# Side-chain replacements in a minibinder against a ketosteroid isomerase-like enzyme

The target is a ketosteroid isomerase-like enzyme from Pseudomonadota.

Target sequence: MSTPLTASDLAALFDAFNRHDIDAVMAPFAEDCVFYTVAGEAEHGTRIEGREAIARAFTGVWTAMPDVQWADHSHFLSEDGTRGVSQWTFRATNPDGTRIEVQGADLFRIADGRIVEKQALRKQRPSIPAR

Starting binder: MKELGKLATEEDLKEAIEYVKKYMKENGISSDDKEKEAELLKEYFEERGYKGVQAFVDKKGNLILFRASDAA

A model of the two together, with the target as the first chain:
């Protein structure tokens, strides 16, 4: 019997994202989970399937943008607990020194207390000049 | 960085894949070596000015290719 995933669990997930702690991030993910990136060739961005591939993708984000943070995150679940939303402000510095500061959200599908889908969305905002 | 709409066009990606497959054939690298194909694709785009390119193969053999800034 699985423990329901809660809004507090989603908050802990983003605290883990902000610590760049891959084990804590991946803990709530199902084995056959799917991640959709914010941008890509398809209408859903880039589809990445499976815990291992998704972990490589998240680690890649931290490697490319070591200061990345999902700031001011807040979360809620659907009444039946099968859907979740996390809202945040994405803050990062590109390798050229320009900065990203943009609001976004993740849409989650949840089954058996685990994340089976994470779909990332961000507002379109031009990069901010370097300081 | 605002160059290259963060998205390689389908045409750009097709061109990159064809280039990499030709390179692999000419250098005796197996066409079934998906991980090497991914590595060469990352290099292809980096040589052309893209930054933060991630390229790898999932457990089903699908090529995963994106820029880190386009992920989350």
């Amino acid at each position: 019997m699985s423990t329901p995933l809660t809004a507090s669990d989603l908050a802990a997930l983003f605290d883990a994202f902000n610590r760049h702690d891959i084990d804590a991030v991946m803990a709530p993910f199902a084995e056959d989970c799917v991640f959709y990136t914010v941008a890509g060739e398809a209408e859903h961005g880039t589809r990445i399937e499976g815990r291992e591939a998704i972990a490589r993708a998240f680690t890649g984000v931290w490697t490319a943008m070591p200061d990345v943070q999902w700031a001011d995150h807040s979360h809620f679940l659907s009444e039946d607990g099968t859907r979740g939303v996390s809202q945040w402000t994405f803050r990062a510095t590109n390798p050229d020194g320009t900065r990203i500061e943009v609001q976004g959200a993740d849409l989650f599908r949840i089954a058996d207390g685990r994340i089976v889908e994470k779909q990332a969305l961000r507002k379109q905002r031009p990069s901010i000049p370097a300081r | 960085m605002k160059e290259l709409g963060k998205l390689a066009t389908e045409e750009d990606l097709k061109e990159a894949i064809e280039y990499v497959k030709k390179y692999m054939k000419e250098n005796g690298i197996s066409s079934d070596d998906k991980e090497k194909e991914a590595e060469l694709l990352k290099e292809y785009f980096e040589e052309r000015g893209y930054k933060g390119v991630q390229a790898f193969v999932d457990k089903k053999g699908n090529l995963i290719l994106f820029r880190a800034s386009d992920a989350a």

All structures and effects on binding here are computed predictions, not measurements.

## Trial 1: A8F and F66Y

The A8F/F66Y variant is predicted to engage the target far less strongly than the starting binder, which remains the working design. Binder A8 only grazes target E41, while F66 rests on target I48 and A57. The variant cannot be placed reliably. A hydroxyl may suit that nonpolar patch poorly, but either replacement could be responsible.

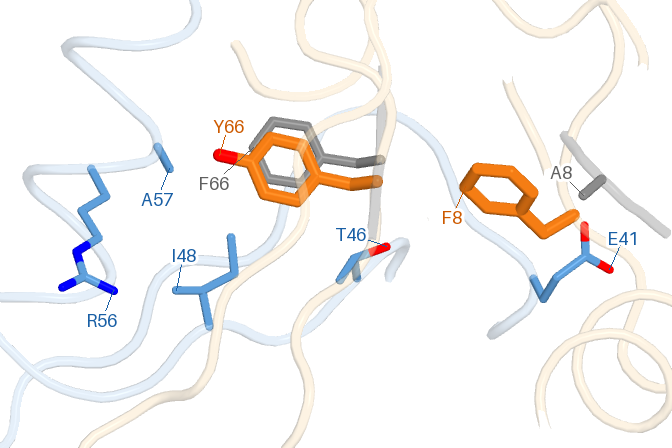
F66Y and A8F near target E41, I48 and A57, with old side chains gray, new ones orange and target residues blue. Here and below, any dashes link polar atoms that lie close in one sampled model; only those that persist from model to model count as bonds in the text.

## Trial 2: D70P and A72K

Per the model, D70P with A72K probably lowers affinity sharply. Binder D70 forms backbone hydrogen bonds with target V38 and A39, and A72 touches target W70. The new pose is uncertain, but proline lacks a backbone NH and lysine is costly to bury, so both are suspects.

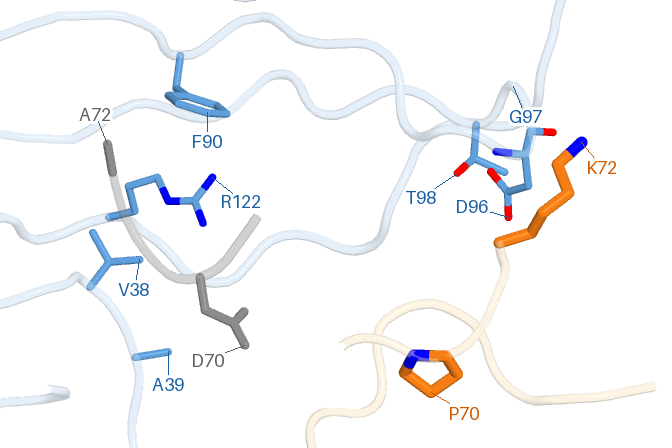
D70P and A72K overlaid on the earlier pose, with target V38, A39, F90 and R122.

## Trial 3: S69Y and D70S

Compared with the working design, the binder carrying S69Y and D70S shows a large predicted loss of affinity. Binder S69 lies against target M65, and its backbone hydrogen-bonds to target R122. Tyrosine may crowd this loop, though no dependable pose confirms it.

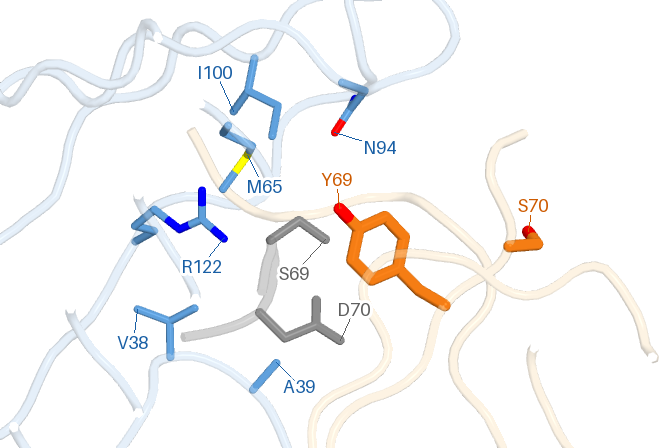
S69Y and D70S overlaid on the earlier pose, with target V38, A39, M65 and R122.

## Trial 4: E35R and I64F

The E35R/I64F variant is expected to bind less strongly than the working design. Binder E35, in the second helix, forms a salt bridge with target R56, and I64, in the second strand, meets target I48. Charge repulsion or the bulkier ring could explain the loss, but the new contacts are unresolved.

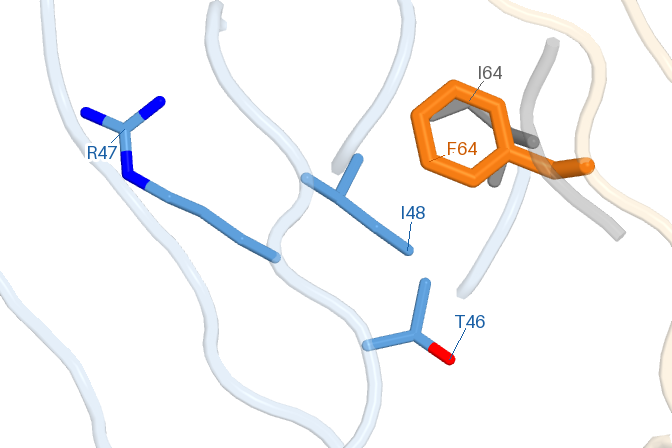
I64F beside target T46, R47 and I48.

## Trial 5: E35R and D70Y

The model suggests that E35R with D70Y lowers affinity. The same charge reversal now accompanies a large ring in the binder loop that follows target V38 and A39. With no trustworthy pose, their effects cannot be separated.

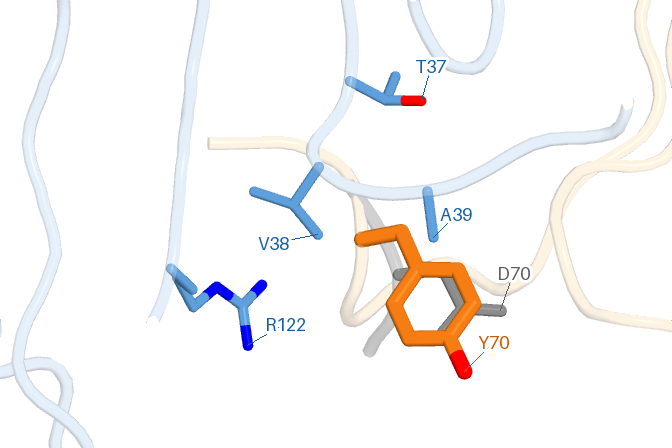
D70Y near target T37, V38, A39 and R122.

## Trial 6: A68Q and S69I

Against the working design, A68Q with S69I shows a computed loss of affinity. Binder A68 brushes target G60, V61, A64 and M65, and S69 also contacts M65. Both replacements add bulk where room may be limited, although the variant's placement is unclear.

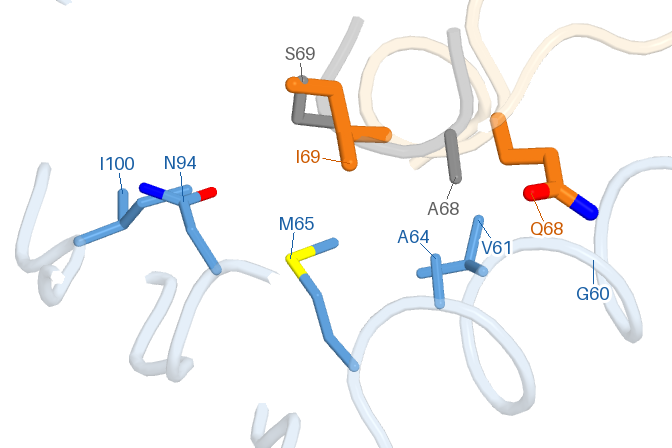
A68Q and S69I near target G60, V61, A64 and M65.

## Trial 7: D58S and A71Q

The D58S/A71Q variant is predicted to engage the target much more weakly. Binder D58 hardly reaches target A53, whereas A71 shares a backbone hydrogen bond with target V38. Fitting glutamine might disturb that bond, but no convincing complex emerges to show it.

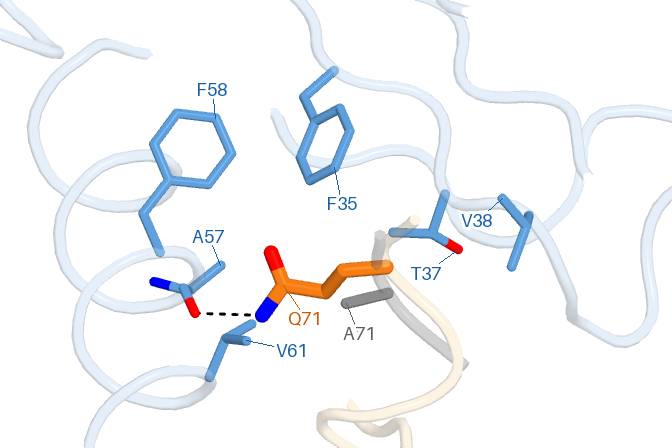
A71Q among target F35, V38, F58 and V61.

## Trial 8: D70E and A71V

By prediction, D70E with A71V probably reduces affinity. Both binder positions originally bond to the backbone of target V38. The charge is preserved, so extra length or branching may be the problem, though the new geometry is uncertain.

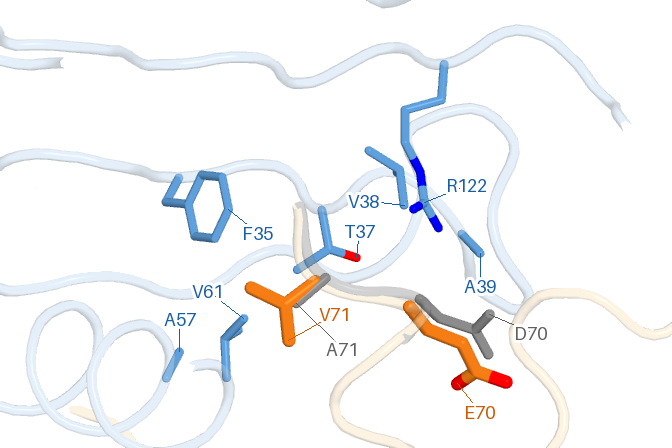
D70E and A71V near target V38, A39, V61 and R122.

## Trial 9: S69D and A72I

Relative to the working design, the S69D/A72I binder loses predicted affinity. It puts a charge at the position touching target M65 and a branched side chain at the one touching target W70. Burying aspartate could be costly, but there is no reliable pose to check.

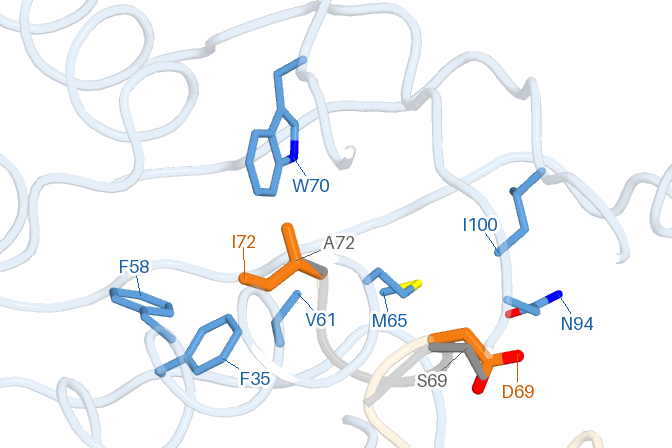
S69D and A72I with target F58, V61, M65 and W70.

## Trial 10: S69Y and D70M

The S69Y/D70M variant is modelled as binding far less strongly, so the starting sequence is still the working design. Whether the loop keeps its contacts with target V38, A39, M65 and R122 is unresolved. S69Y has now accompanied two large losses, which casts suspicion on it without isolating it.

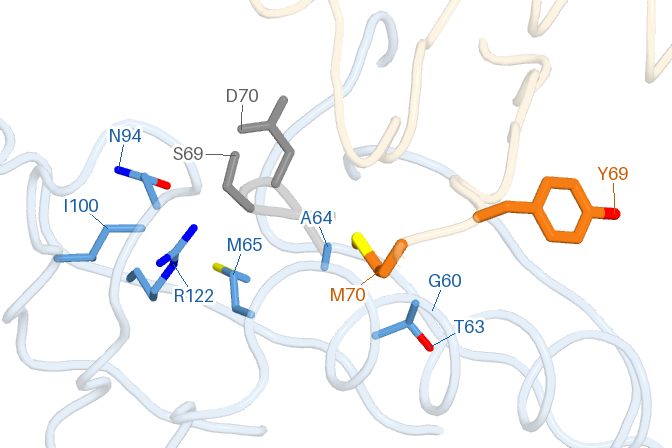
S69Y and D70M overlaid on the earlier pose, with target A64, M65 and R122.

## Trial 11: G5P and A72W

Per the model, G5P with A72W probably boosts affinity greatly, and this becomes the working design. Binder A72 touched only target W70. W72 reaches a largely aromatic pocket of target F17, F58, V61, W70, W88, F90 and K118. It also hydrogen-bonds to target D106 and, through its backbone, to R122.

Binder G5 had no stable contact, but P5 rests on target P95, and binder L7 now settles against target N94, P95 and D96. Binder D70 loses its backbone bond to target A39. Filling the pocket and stiffening the N-terminal loop may both contribute.

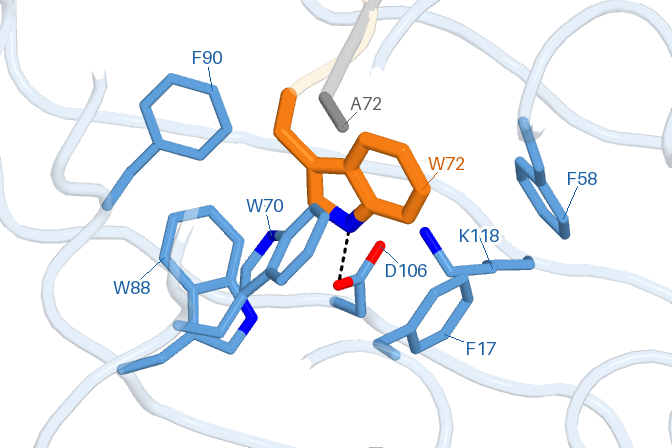
A72W among target F17, F58, W70, W88, F90, D106 and K118.

## Trial 12: F66M and W72N

Compared with the working design, the binder carrying F66M and W72N shows a predicted gain in affinity, and both replacements are carried forward. Binder M66 keeps the contacts with target I48 and A57 but drops T37. Binder A71 gains contact with target A57, while A68 leaves target V61.

Binder N72 gives up much of the pocket and the bond to target D106. It lies against target V38, W88, F90 and R122, hydrogen-bonding to R122 and, by its backbone, to K118. These polar bonds may offset the lost packing, or flexible methionine may seat the strand better.

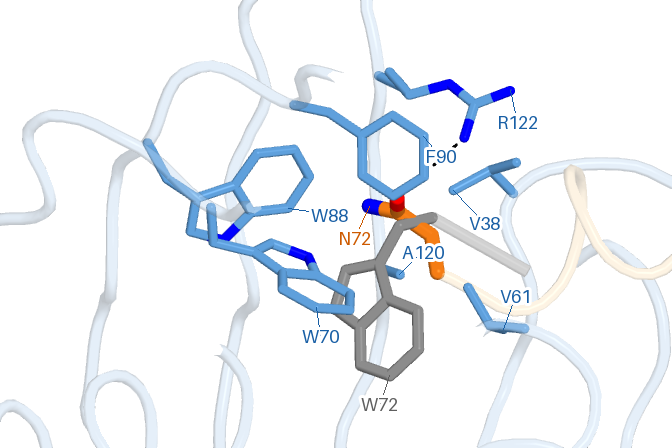
W72N with target V38, W88, F90 and R122.

## Trial 13: Y50F and K59S

The Y50F/K59S variant is predicted to bind about as strongly as the working design and is not kept. Binder position 50 has no lasting target contact either way. S59 loses lysine's salt bridge to target D32 and its contact with G50, but keeps the backbone pairing with target E49 and adds a hydrogen bond to that backbone. The salt bridge seems replaceable.

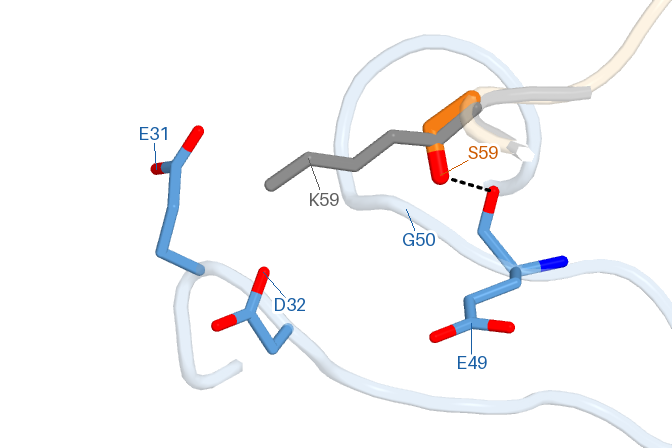
K59S near target E31, D32, E49 and G50.

## Trial 14: G52E and F56L

According to the model, G52E with F56L probably cuts affinity steeply. Binder F56, in the first strand, spans target I48, A53, R56 and A57, and G52 skims target A64. Neither new residue holds a steady contact. Binder P5 also loses target P95, and N72 loses target V38 and W88. This suggests a wider shift, caused by losing either the broad ring or glycine's flexibility.

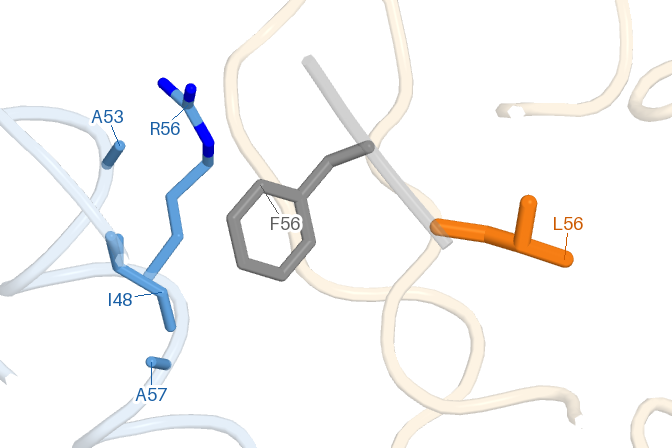
F56L with target I48, A53, R56 and A57.

## Trial 15: K14R and D58N

The K14R/D58N binder shows essentially no change in predicted affinity, so the working design stands. Binder R14 retains the salt bridge with target E41, and N58 retains the hydrogen bond to the backbone of target E49, which may explain the tolerance. Other changes appear to balance: binder K60 gains a salt bridge with target E49, for example, while F56 loses contact with target I48 and A57.

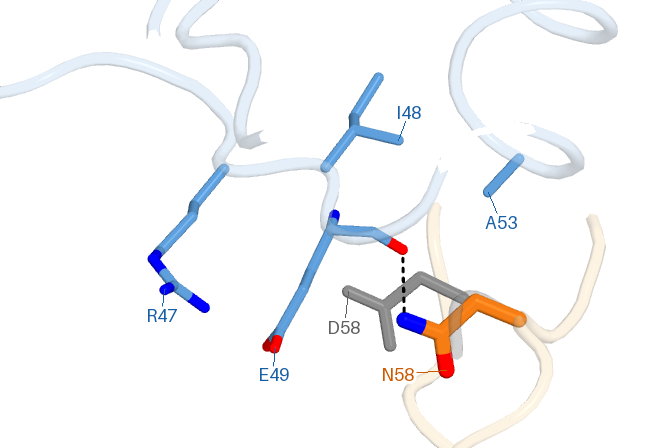
D58N beside target R47, I48, E49 and A53.

## Trial 16: L7A and I64K

The L7A/I64K variant is expected to engage the target far less strongly than the working design. Binder A7 keeps target D96 but no longer reaches N94 or P95. K64 trades packing against target T46 and I48 for a hydrogen bond to the backbone of R47, and binder K14 loses its salt bridge. New backbone bonds at binder D70 and A71 apparently cannot compensate.

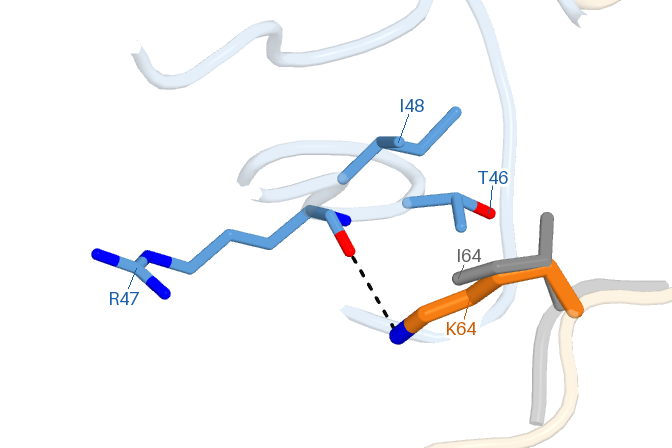
I64K beside target T46, R47 and I48.

## Trial 17: E10W and I64Q

Per the model, E10W with I64Q probably lowers affinity greatly, and the pair is dropped. Binder W10 removes a like-charge approach to target E41 and rests on target A39 and G40. However, Q64 only grazes target T46, R47 and I48, while binder K14 and D58 lose their bonds to target E41 and E49, respectively. Lost nonpolar packing at position 64 is again a plausible cause.

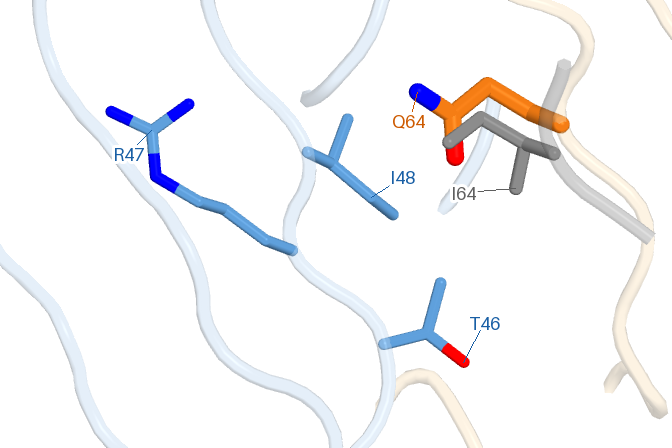
I64Q beside target T46, R47 and I48.

## The resulting design: G5P, F66M and A72N

The best design overall is: MKELPKLATEEDLKEAIEYVKKYMKENGISSDDKEKEAELLKEYFEERGYKGVQAFVDKKGNLILMRASDAN

It is predicted to bind far better than the start, with a confidently modelled interface.

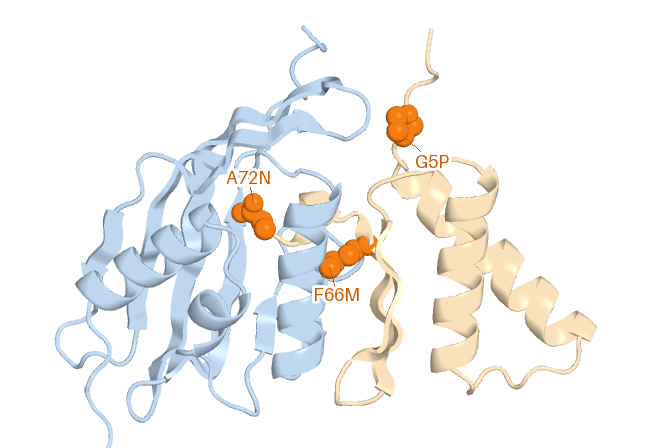
The final complex, with the target pale blue, the binder pale orange and side chains that differ from the start as orange spheres.

## What this target wants from a binder

Every trial changes two residues, so preferences at single positions are inferences. The predictions favor a nonpolar strand face, with binder F56, I64 and M66 covering target I48 and the helix around A57. They also favor binder P5 and L7 against the target's N94–D96 loop.

At the binder's C-terminus, they favor keeping the compact A68, S69, D70 and A71 near target V38, M65 and R122. Position 72 can take pocket-filling tryptophan or hydrogen-bonding asparagine, the latter doing best alongside M66. Binder positions 14, 58 and 59 tolerate polar replacements that preserve the links to target E41 and the backbone of E49.

The predictions argue against bulk or proline in binder residues 68–71, polar side chains at 64, reversing the charge at 35, and shrinking L7 or F56.